# Designing a minibinder for an O-methyltransferase helix and strand edge

An exposed β-strand edge offers backbone hydrogen bonds that almost any sequence can make, so recognition also requires side chains that fit the surroundings. On this target, a TylF/MycF/NovP-related O-methyltransferase from Campylobacterales, that meant covering hydrophobic patches on neighboring helices while accommodating the charged groups among them.

Target sequence: MFNLPNFEDMYEFENNYMLTTKPNRIGKLLVQFELLQKTKTIPGDIVEFGIFKGASFSRLAIFRNLLGMENSKKLIGFDIFGKFPDAKTEKDKIQKHQFTIFAGDESISDDQLFSVLLNNGCNKNIDLIAGDICESLPDYLIQNAATKFSFINLDVDLENVTSIILENCYSRLNRGGDYYV

Starting binder, 74 residues: MPAFNPENFEENLELIHEFVDKDGERWEAYELPDAGDYGYTFVFKQVDADDGAGIIFIRARTPERQKHVVSVLR

Here is the predicted structure of the unmutated complex.
Amino acid sequence: MFNLPNFEDMYEFENNYMLTTKPNRIGKLLVQFELLQKTKTIPGDIVEFGIFKGASFSRLAIFRNLLGMENSKKLIGFDIFGKFPDAKTEKDKIQKHQFTIFAGDESISDDQLFSVLLNNGCNKNIDLIAGDICESLPDYLIQNAATKFSFINLDVDLENVTSIILENCYSRLNRGGDYYV
Amino acid sequence: MPAFNPENFEENLELIHEFVDKDGERWEAYELPDAGDYGYTFVFKQVDADDGAGIIFIRARTPERQKHVVSVLR
């Protein structure tokens, strides 16, 4: 089971992160913030596929808060919220085995991630969708037929999962400027 | 020489490909050049008449992942 860090240790974690990080890690955060900011005038929600330990999703929630977009943009997370599902292709089996050897096979639960967002106050307008993305994403879009996206963060390593995400979301990605008259 | 432009972070993206998808829409695929020890970062942007086209942000362990994304969108 994934164990949440103690929220009271924030100073220790911040110091340790700053002493161990690298410029490209910070640069990636800054690029992501700038790109997210550019979606402010574009209708559509923010979605992340592949949450794992929850650091990226929590960061998107914080950025959305800092950018003043919590009312206008839902933040949607798709993950199994548990162990990785069985791989379907030989490439995906190899990638899954390599990833689980390196990072472990446990992800944050949806309840744990919600506790993180409650603790930092960025829990408004959040959907956490548990299950196999290959099934849960199509079901979500059927039940939420009007859903459009302005920002997609795709953090899954499995090729068949990636293909299904792109195939379902391609027509849901809003373009800038003239959305509806 | 600096590896990162602090005044416009988007300029630090390096263009890899331009392509046209199955519906005739133009895309630009970028890489953040200093991907770090943990893999690659790719950004896909639709290029249309208006700024602020939708954005796909991808973390990948291999560079072949951006080619796979291109093949699905084409």
């Amino acid at each position: 089971m994934f164990n949440l860090p103690n929220f009271e240790d924030m100073y220790e974690f911040e110091n340790n992160y700053m002493l161990t990080t690298k410029p490209n890690r910070i640069g990636k955060l800054l690029v992501q913030f700038e790109l997210l900011q550019k979606t402010k005038t574009i209708p559509g929600d923010i979605v992340e596929f592949g949450i794992f330990k929850g650091a990226s999703f929590s960061r998107l929630a914080i950025f959305r808060n800092l950018l003043g977009m919590e009312n206008s943009k839902k933040l949607i997370g798709f993950d199994i919220f548990g162990k990785f599902p069985d791989a379907k292709t030989e490439k995906d089996k190899i990638q899954k085995h390599q990833f689980t050897i390196f990072a472990g096979d446990e992800s944050i639960s949806d309840d744990q991630l919600f506790s993180v967002l409650l603790n930092n106050g960025c829990n408004k307008n959040i959907d956490l969708i548990a299950g196999d993305i290959c099934e849960s994403l199509p079901d979500y879009l059927i039940q939420n037929a009007a859903t459009k996206f302005s920002f997609i963060n795709l953090d899954v390593d499995l090729e068949n999962v990636t293909s299904i995400i792109l195939e379902n979301c391609y027509s849901r990605l809003n373009r800038g400027g003239d959305y509806y008259v | 020489m600096p590896a990162f432009n602090p005044e416009n972070f988007e300029e630090n993206l390096e263009l890899i490909h331009e392509f046209v998808d199955k519906d005739g829409e133009r895309w630009e695929a970028y890489e953040l050049p200093d991907a770090g020890d943990y893999g690659y970062t790719f950004v896909f942007k639709q290029v249309d008449a208006d700024d602020g086209a939708g954005i796909i942000f991808i973390r990948a362990r291999t560079p072949e992942r951006q080619k796979h994304v291109v093949s699905v969108l084409r």

The binder laid its fourth strand along target residues 150–154, with its N-terminal loop against the helix bearing Val31 and its C-terminal helix against the one bearing Leu166. All structures, and all verdicts on whether binding rose, fell or held, came from computation rather than measurement. Each step mutated the incumbent, the best design up to that point.

## Step 1: Arg65Lys

Arg65Lys made predicted binding much stronger. In the binder's helix, arginine had hydrogen-bonded to target Thr162 and the backbones of Val156 and Asp157. Lysine gave up Asp157, kept the other bonds and packed against Thr162. Its compact charged tip may have suited this polar niche better than a broad guanidinium. It was carried forward.

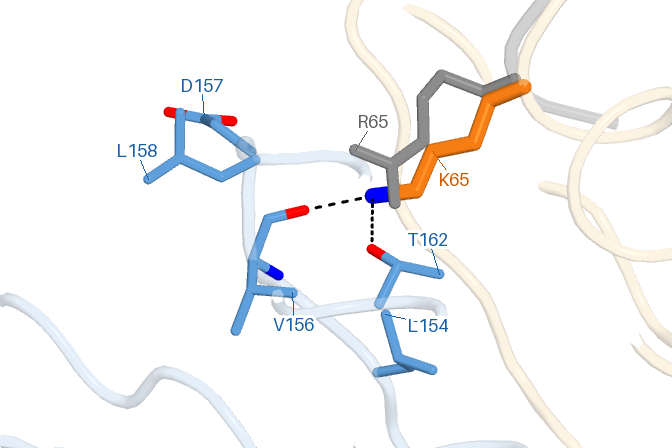
Arg65Lys near target Val156, Asp157 and Thr162, with the old side chain gray, the new one orange and target residues blue. Each close-up shows one of several predicted models, with close polar atoms joined by dashes; the description keeps to bonds found in a majority of the models.

## Step 2: Phe9Val

With Phe9Val, computed binding dropped sharply. The binder's loop phenylalanine had rested against target Glu34 and made a backbone hydrogen bond to it. The variant could not be placed reliably, so a loss of anchoring bulk was only an inference. Phe9 stayed.

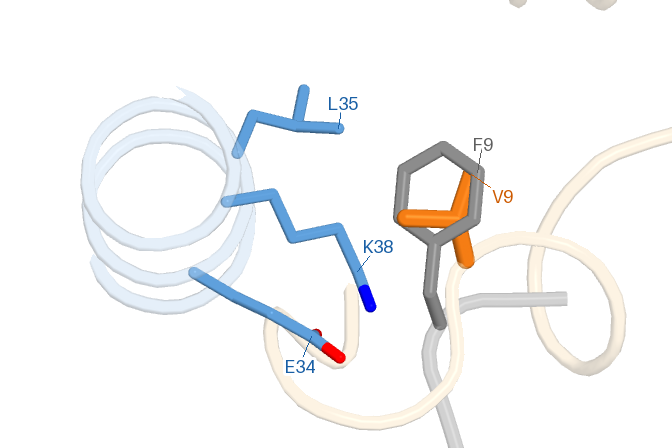
Phe9Val overlaid on the incumbent's pose, beside target Glu34, Leu35 and Lys38.

## Step 3: Phe4Met/Val72Leu

Phe4Met/Val72Leu was predicted to destabilize the complex severely. Binder Phe4 had covered target Gly27, Leu30 and Val31, while Val72 lay against Ser163 and Leu166. Both replacements were hydrophobic but differently shaped. No dependable pose emerged, neither mutation could be singled out, and both were dropped.

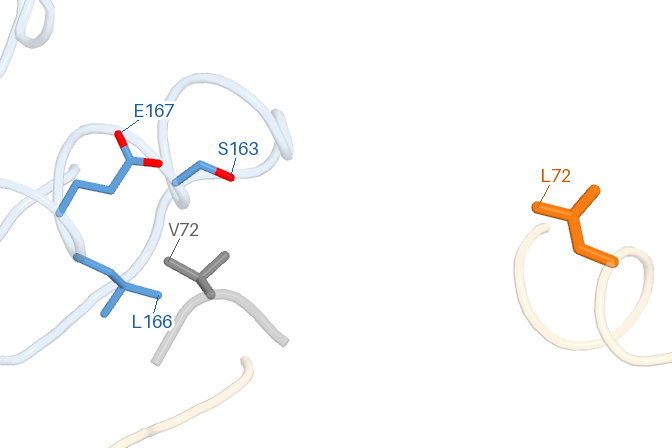
Val72Leu overlaid on the incumbent's pose, near target Ser163, Leu166 and Glu167.

## Step 4: Ala53Ser

Predicted affinity decreased with Ala53Ser. The binder's loop alanine had only grazed target Ile42 and Ser150, and serine grazed just Ile42. The added hydroxyl found no target partner, but such faint contacts explained little. Alanine was retained.

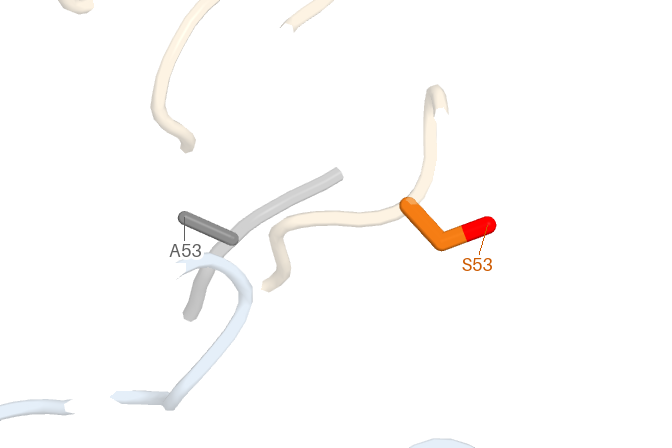
Ala53Ser with the old binder overlaid on the new pose and no target residue close enough to draw.

## Step 5: Lys22Leu/Phe57Tyr

Lys22Leu/Phe57Tyr left computed binding about level. The pose, however, changed. Binder Lys22 had leaned on target Tyr170, whereas leucine merely brushed Ser171 and Tyr180.

In the binder's fourth strand, Phe57 had sat among target Lys28, Gln32, Leu35, Phe151 and Asn153, pairing its backbone with Ile152 and Leu154. Tyrosine paired with Ser150 and Ile152 and packed against Leu35, Lys38, Thr39, Ile42 and Phe151. The strand had apparently slipped register, so this said little about tyrosine in the original pocket. The incumbent stood.

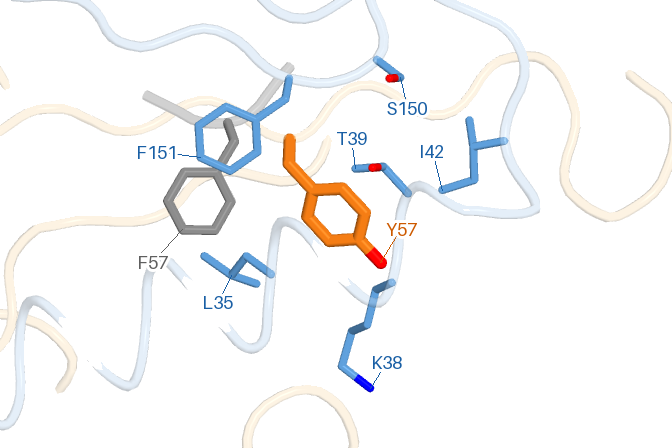
Phe57Tyr with the old binder overlaid on the new pose, near target Leu35, Lys38, Thr39, Ile42 and Phe151.

## Step 6: Ile55Leu

Ile55Leu made no real difference to predicted affinity. Leucine preserved the strand's backbone bonds to target Ser150 and Ile152 and its contact with Leu35, but lost Phe151. New contacts, from binder Gln46 to target Arg175 and from the binder's Gly54 backbone to Asn174, may have compensated. Isoleucine remained.

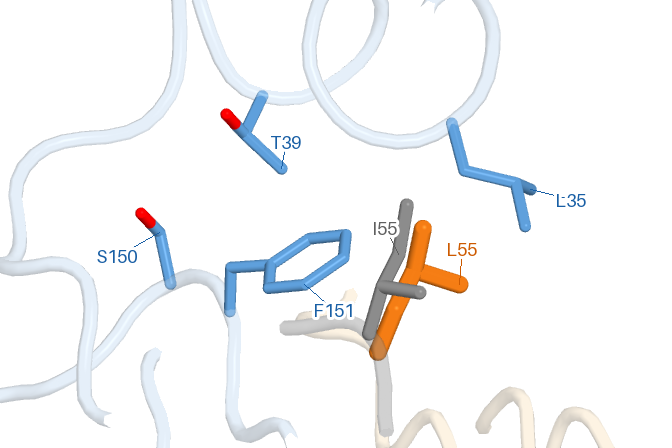
Ile55Leu beside target Leu35, Thr39, Ser150 and Phe151.

## Step 7: Leu32Ile

Predicted binding was weaker with Leu32Ile. This binder loop residue kept its contact with target Lys28 and added Val31. Binder Asp34 also gained a salt bridge to target Arg25, and binder Thr41 reached Lys28. These gains did not explain the decline, though branching near the backbone might have strained the loop. The mutation was discarded.

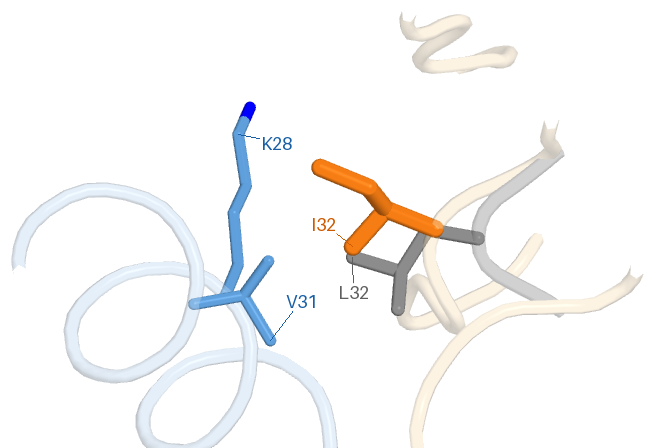
Leu32Ile next to target Lys28 and Val31.

## Step 8: Gly54Pro

Gly54Pro increased predicted affinity. Just before the binder's fourth strand, glycine had made only glancing contact with target Ser150 and Leu173. Proline packed against Leu173 and Asn174, and binder Ile58 now met target Leu154. The ring plausibly added nonpolar surface while stiffening the entry to the strand. This became the incumbent.

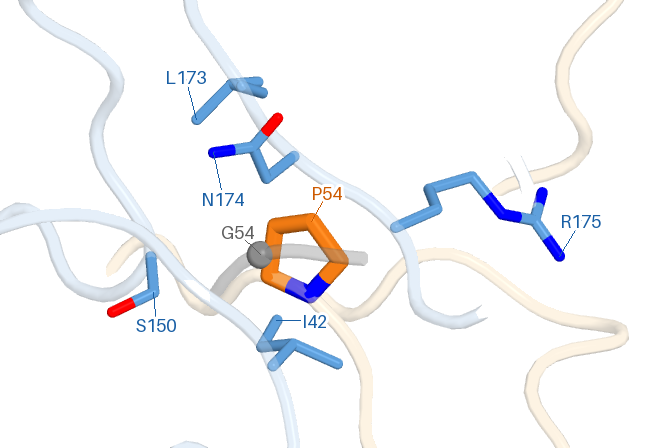
Gly54Pro among target Ile42, Ser150, Leu173, Asn174 and Arg175.

## Step 9: Phe9Val/His68Leu

Computed binding fell steeply for Phe9Val/His68Leu. The binder adopted another pose, in which Val9 had none of phenylalanine's hold on target Leu30, Val31 and Glu34. In the binder's helix, His68 had hydrogen-bonded to target Ser163 and the Glu159 backbone and touched Thr162; leucine only packed against Glu159. Phe9Val had already been costly alone, so the share due to His68Leu was unclear. Neither was kept.

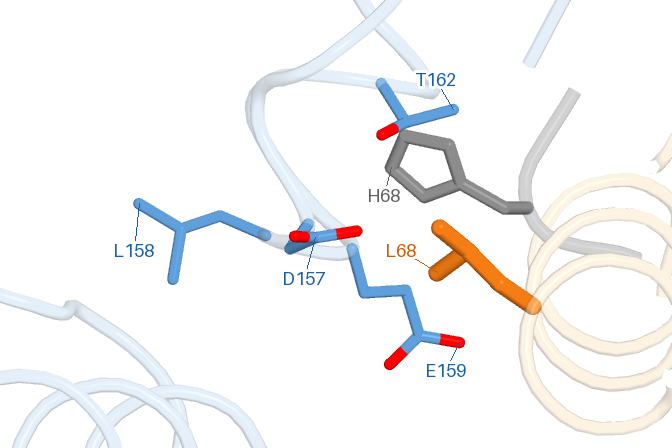
His68Leu with the old binder overlaid on the new pose, near target Asp157, Leu158, Glu159 and Thr162.

## Step 10: Phe9Val

Phe9Val alone, now in the Pro54 background, gave far weaker predicted binding. Valine reached target Val31, Glu34 and Leu35, but Leu30 and the backbone bond to Glu34 were lost. Together with the earlier valine variants, this suggested that a short aliphatic side chain could not replace a broad ring on this helix face. Phe9 was retained.

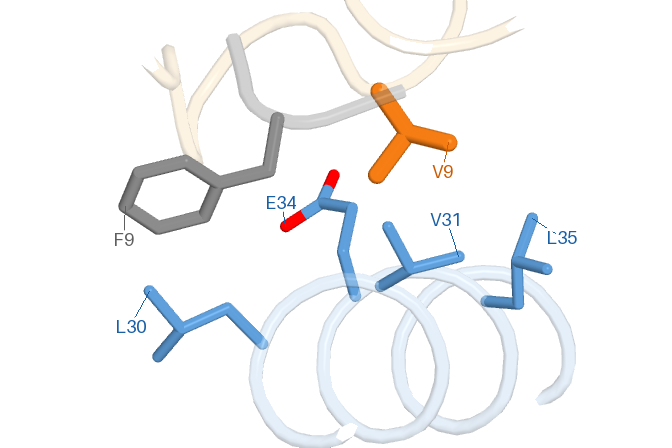
Phe9Val against target Leu30, Val31, Glu34 and Leu35.

## Step 11: Asn8Phe/Arg59Pro

Asn8Phe/Arg59Pro greatly decreased predicted affinity. Binder Asn8 had skimmed target Glu34, and phenylalanine found no lasting contact. At binder position 59, proline still touched target Asp155 and removed a positive charge near Lys28, but the backbone bond to Leu154 vanished. Binder Ile55 gained target Thr39, while Leu32 lost Lys28. Proline lacks an amide hydrogen, making disrupted strand pairing a likely cause, although the mutations were not separated. Both were dropped.

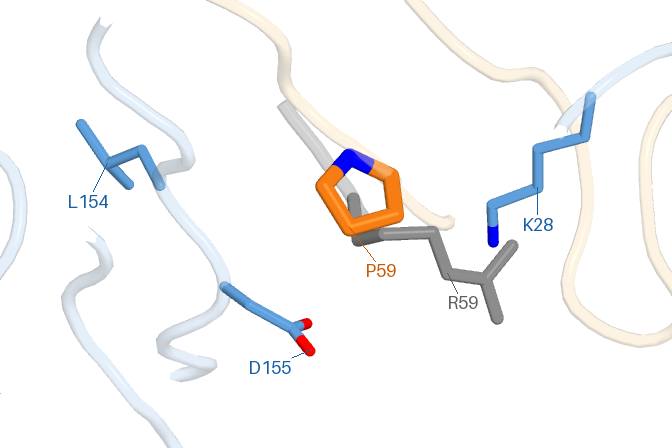
Arg59Pro near target Lys28, Leu154 and Asp155.

## Step 12: Phe44Leu

Phe44Leu was predicted to destabilize the complex markedly. Neither side chain at this position in the binder's third strand touched the target consistently. Yet binder Ile58 lost target Leu154, and Lys65 lost its hydrogen bond to Thr162. The ring may have supported the fold that presented those residues. Phe44 stayed.

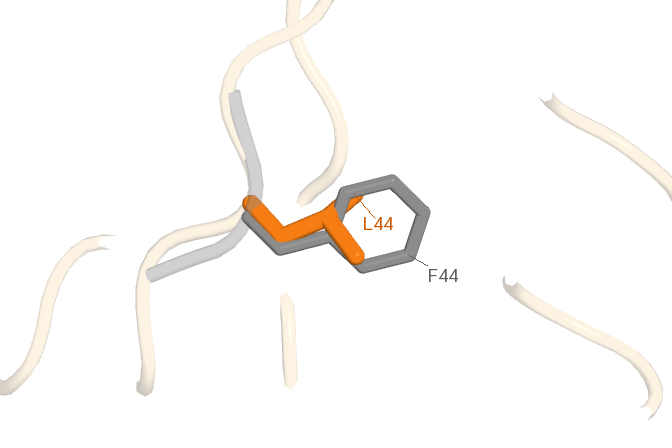
Phe44Leu, with no target residue close enough to draw.

## Step 13: Asp48Phe

Computed binding went down with Asp48Phe. The binder's loop aspartate had no persistent partner, whereas phenylalanine packed against target Arg175. Meanwhile, binder Ile58 lost target Leu154. A peripheral contact perhaps failed to repay the disturbance along the strand, and the incumbent was unchanged.

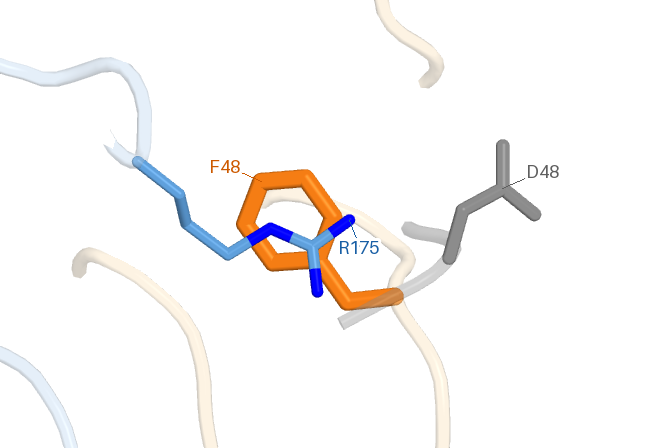
Asp48Phe beside target Arg175.

## Step 14: Glu28Ala/Ile56Leu

Glu28Ala/Ile56Leu was predicted to stabilize the complex. Position 28, in the binder's second strand, made no regular target contact in either form, and Leu56 packed against target Ile152 as isoleucine had. The gains lay elsewhere: binder Asp23 formed a salt bridge with target Arg175, Trp27 packed against that arginine, and Gln46 hydrogen-bonded to the Gly176 backbone. The sheet may have settled closer to this target loop, but neither mutation could be credited alone. Both were carried forward.

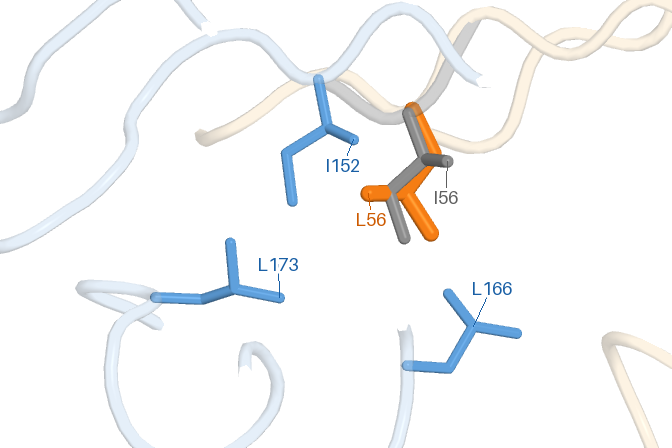
Ile56Leu near target Ile152, Leu166 and Leu173.

## Step 15: Lys22Tyr

Predicted binding was far weaker after Lys22Tyr. Tyrosine lost the lysine's contact with target Tyr170, and the pose shifted. Binder Asp23 lost its hydrogen bonds to Tyr170, and Asp21 its salt bridge to Arg175. New contacts from binder Ile55 to target Ile42 and Arg61 to Asp155 apparently did not compensate.

Leucine here had been tolerated alongside Phe57Tyr in another pose, so the problem may have been fitting a ring into this loop rather than losing the charge. Lys22 remained.

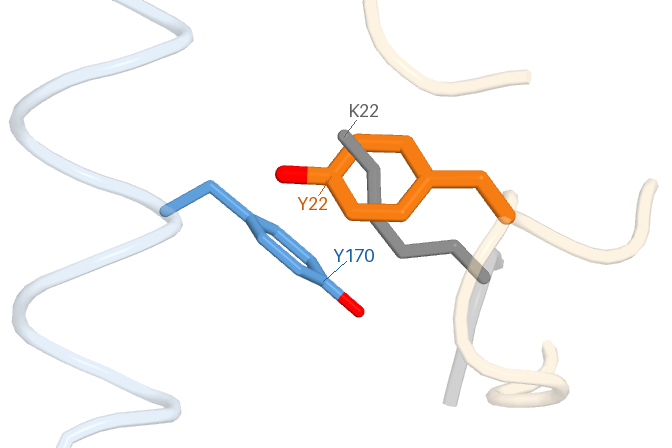
Lys22Tyr near target Tyr170.

## Step 16: Ala53Ser/His68Leu

Ala53Ser/His68Leu sent computed binding sharply down. Binder Ser53 lost alanine's light target contacts. Leu68 still packed against target Glu159 and Thr162 but could not make histidine's hydrogen bonds. The binder's Trp27, Gln46 and Asp51 also lost their links to target Arg175, Gly176 and Thr41, respectively. Ala53Ser alone had cost less in an earlier background, which hinted that His68 mattered without proving it. Neither mutation was kept.

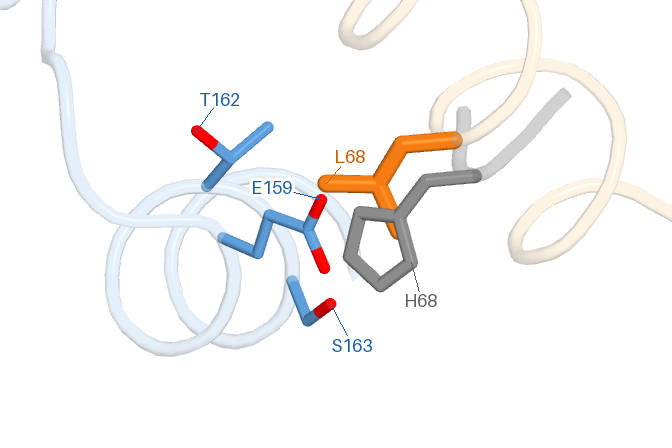
His68Leu beside target Glu159, Thr162 and Ser163.

## Step 17: Ile55Val

Predicted affinity held steady with Ile55Val. The shorter binder side chain gave up target Thr39 but kept Leu35, Phe151 and the backbone pairing with Ser150 and Ile152. As with leucine, hydrophobic character seemed to matter more than exact shape. The incumbent stood.

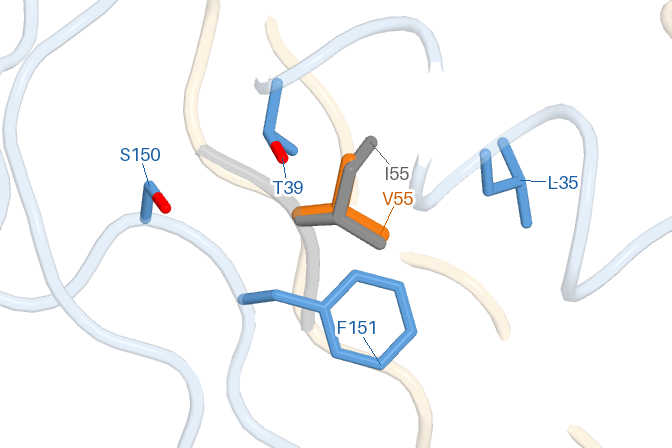
Ile55Val beside target Leu35, Thr39, Ser150 and Phe151.

## Step 18: Phe57Trp/Val72Arg

Phe57Trp/Val72Arg left predicted binding essentially unchanged. Binder Trp57 kept phenylalanine's contacts and added target Val31. Arg72 still lay against target Ser163 and Leu166 and added a salt bridge to Glu167. However, binder Leu32 lost Val31, Ile55 lost Thr39, and Lys65 lost its hydrogen bond to Thr162. Gains and losses may have cancelled, and the pair was not adopted.

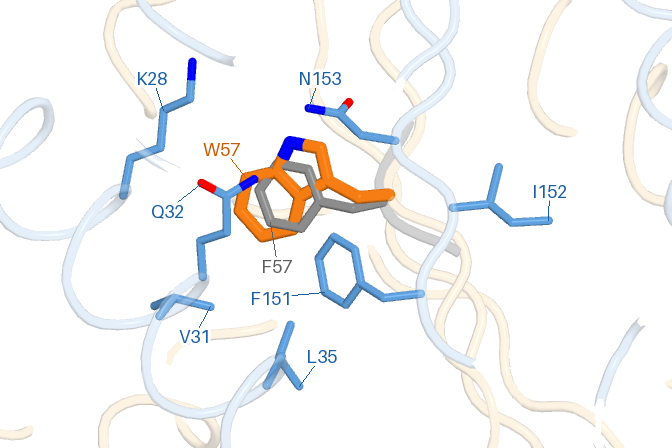
Phe57Trp among target Lys28, Val31, Gln32, Leu35, Phe151, Ile152 and Asn153.

## The resulting design

The best design carried Glu28Ala/Gly54Pro/Ile56Leu/Arg65Lys. Its predicted binding was much stronger than the starting binder's, and its interface was modelled with confidence.

Final sequence: MPAFNPENFEENLELIHEFVDKDGERWAAYELPDAGDYGYTFVFKQVDADDGAPILFIRARTPEKQKHVVSVLR

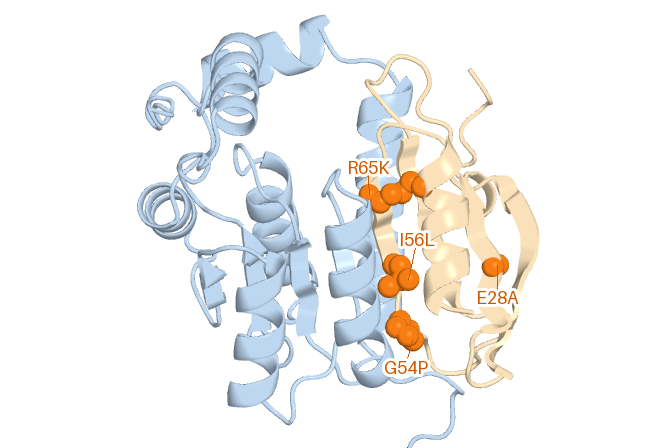
The whole final complex, with the target pale blue, the binder pale orange and side chains that differ from the start as orange spheres.

## What this target wants from a binder

The predictions favored an unbroken backbone pairing of binder positions 55, 57 and 59 with target Ser150, Ile152 and Leu154, entered through Pro54. Position 55 accepted isoleucine, leucine or valine, and position 57 suited an aromatic ring beside target Leu35 and Phe151. Around target Leu30 and Val31, they favored phenylalanine at binder position 9, with Phe4 and Leu32 alongside.

On the other flank, they favored lysine at binder position 65 for target Val156 and Thr162 and, less certainly, a hydrogen-bonding His68 for Glu159 and Ser163. Binder Val69 and Val72 covered target Leu166, while the Asp21–Lys22–Asp23 segment engaged Tyr170 and placed carboxylates beside Arg175.

The predictions argued against shrinking binder Phe9 or the apparently structural Phe44, and against Tyr22, Ile32, Phe48, Ser53 and probably Pro59. Extra contacts did not reliably improve computed binding, so the safest additions were those that left the strand pairing and both flanks intact.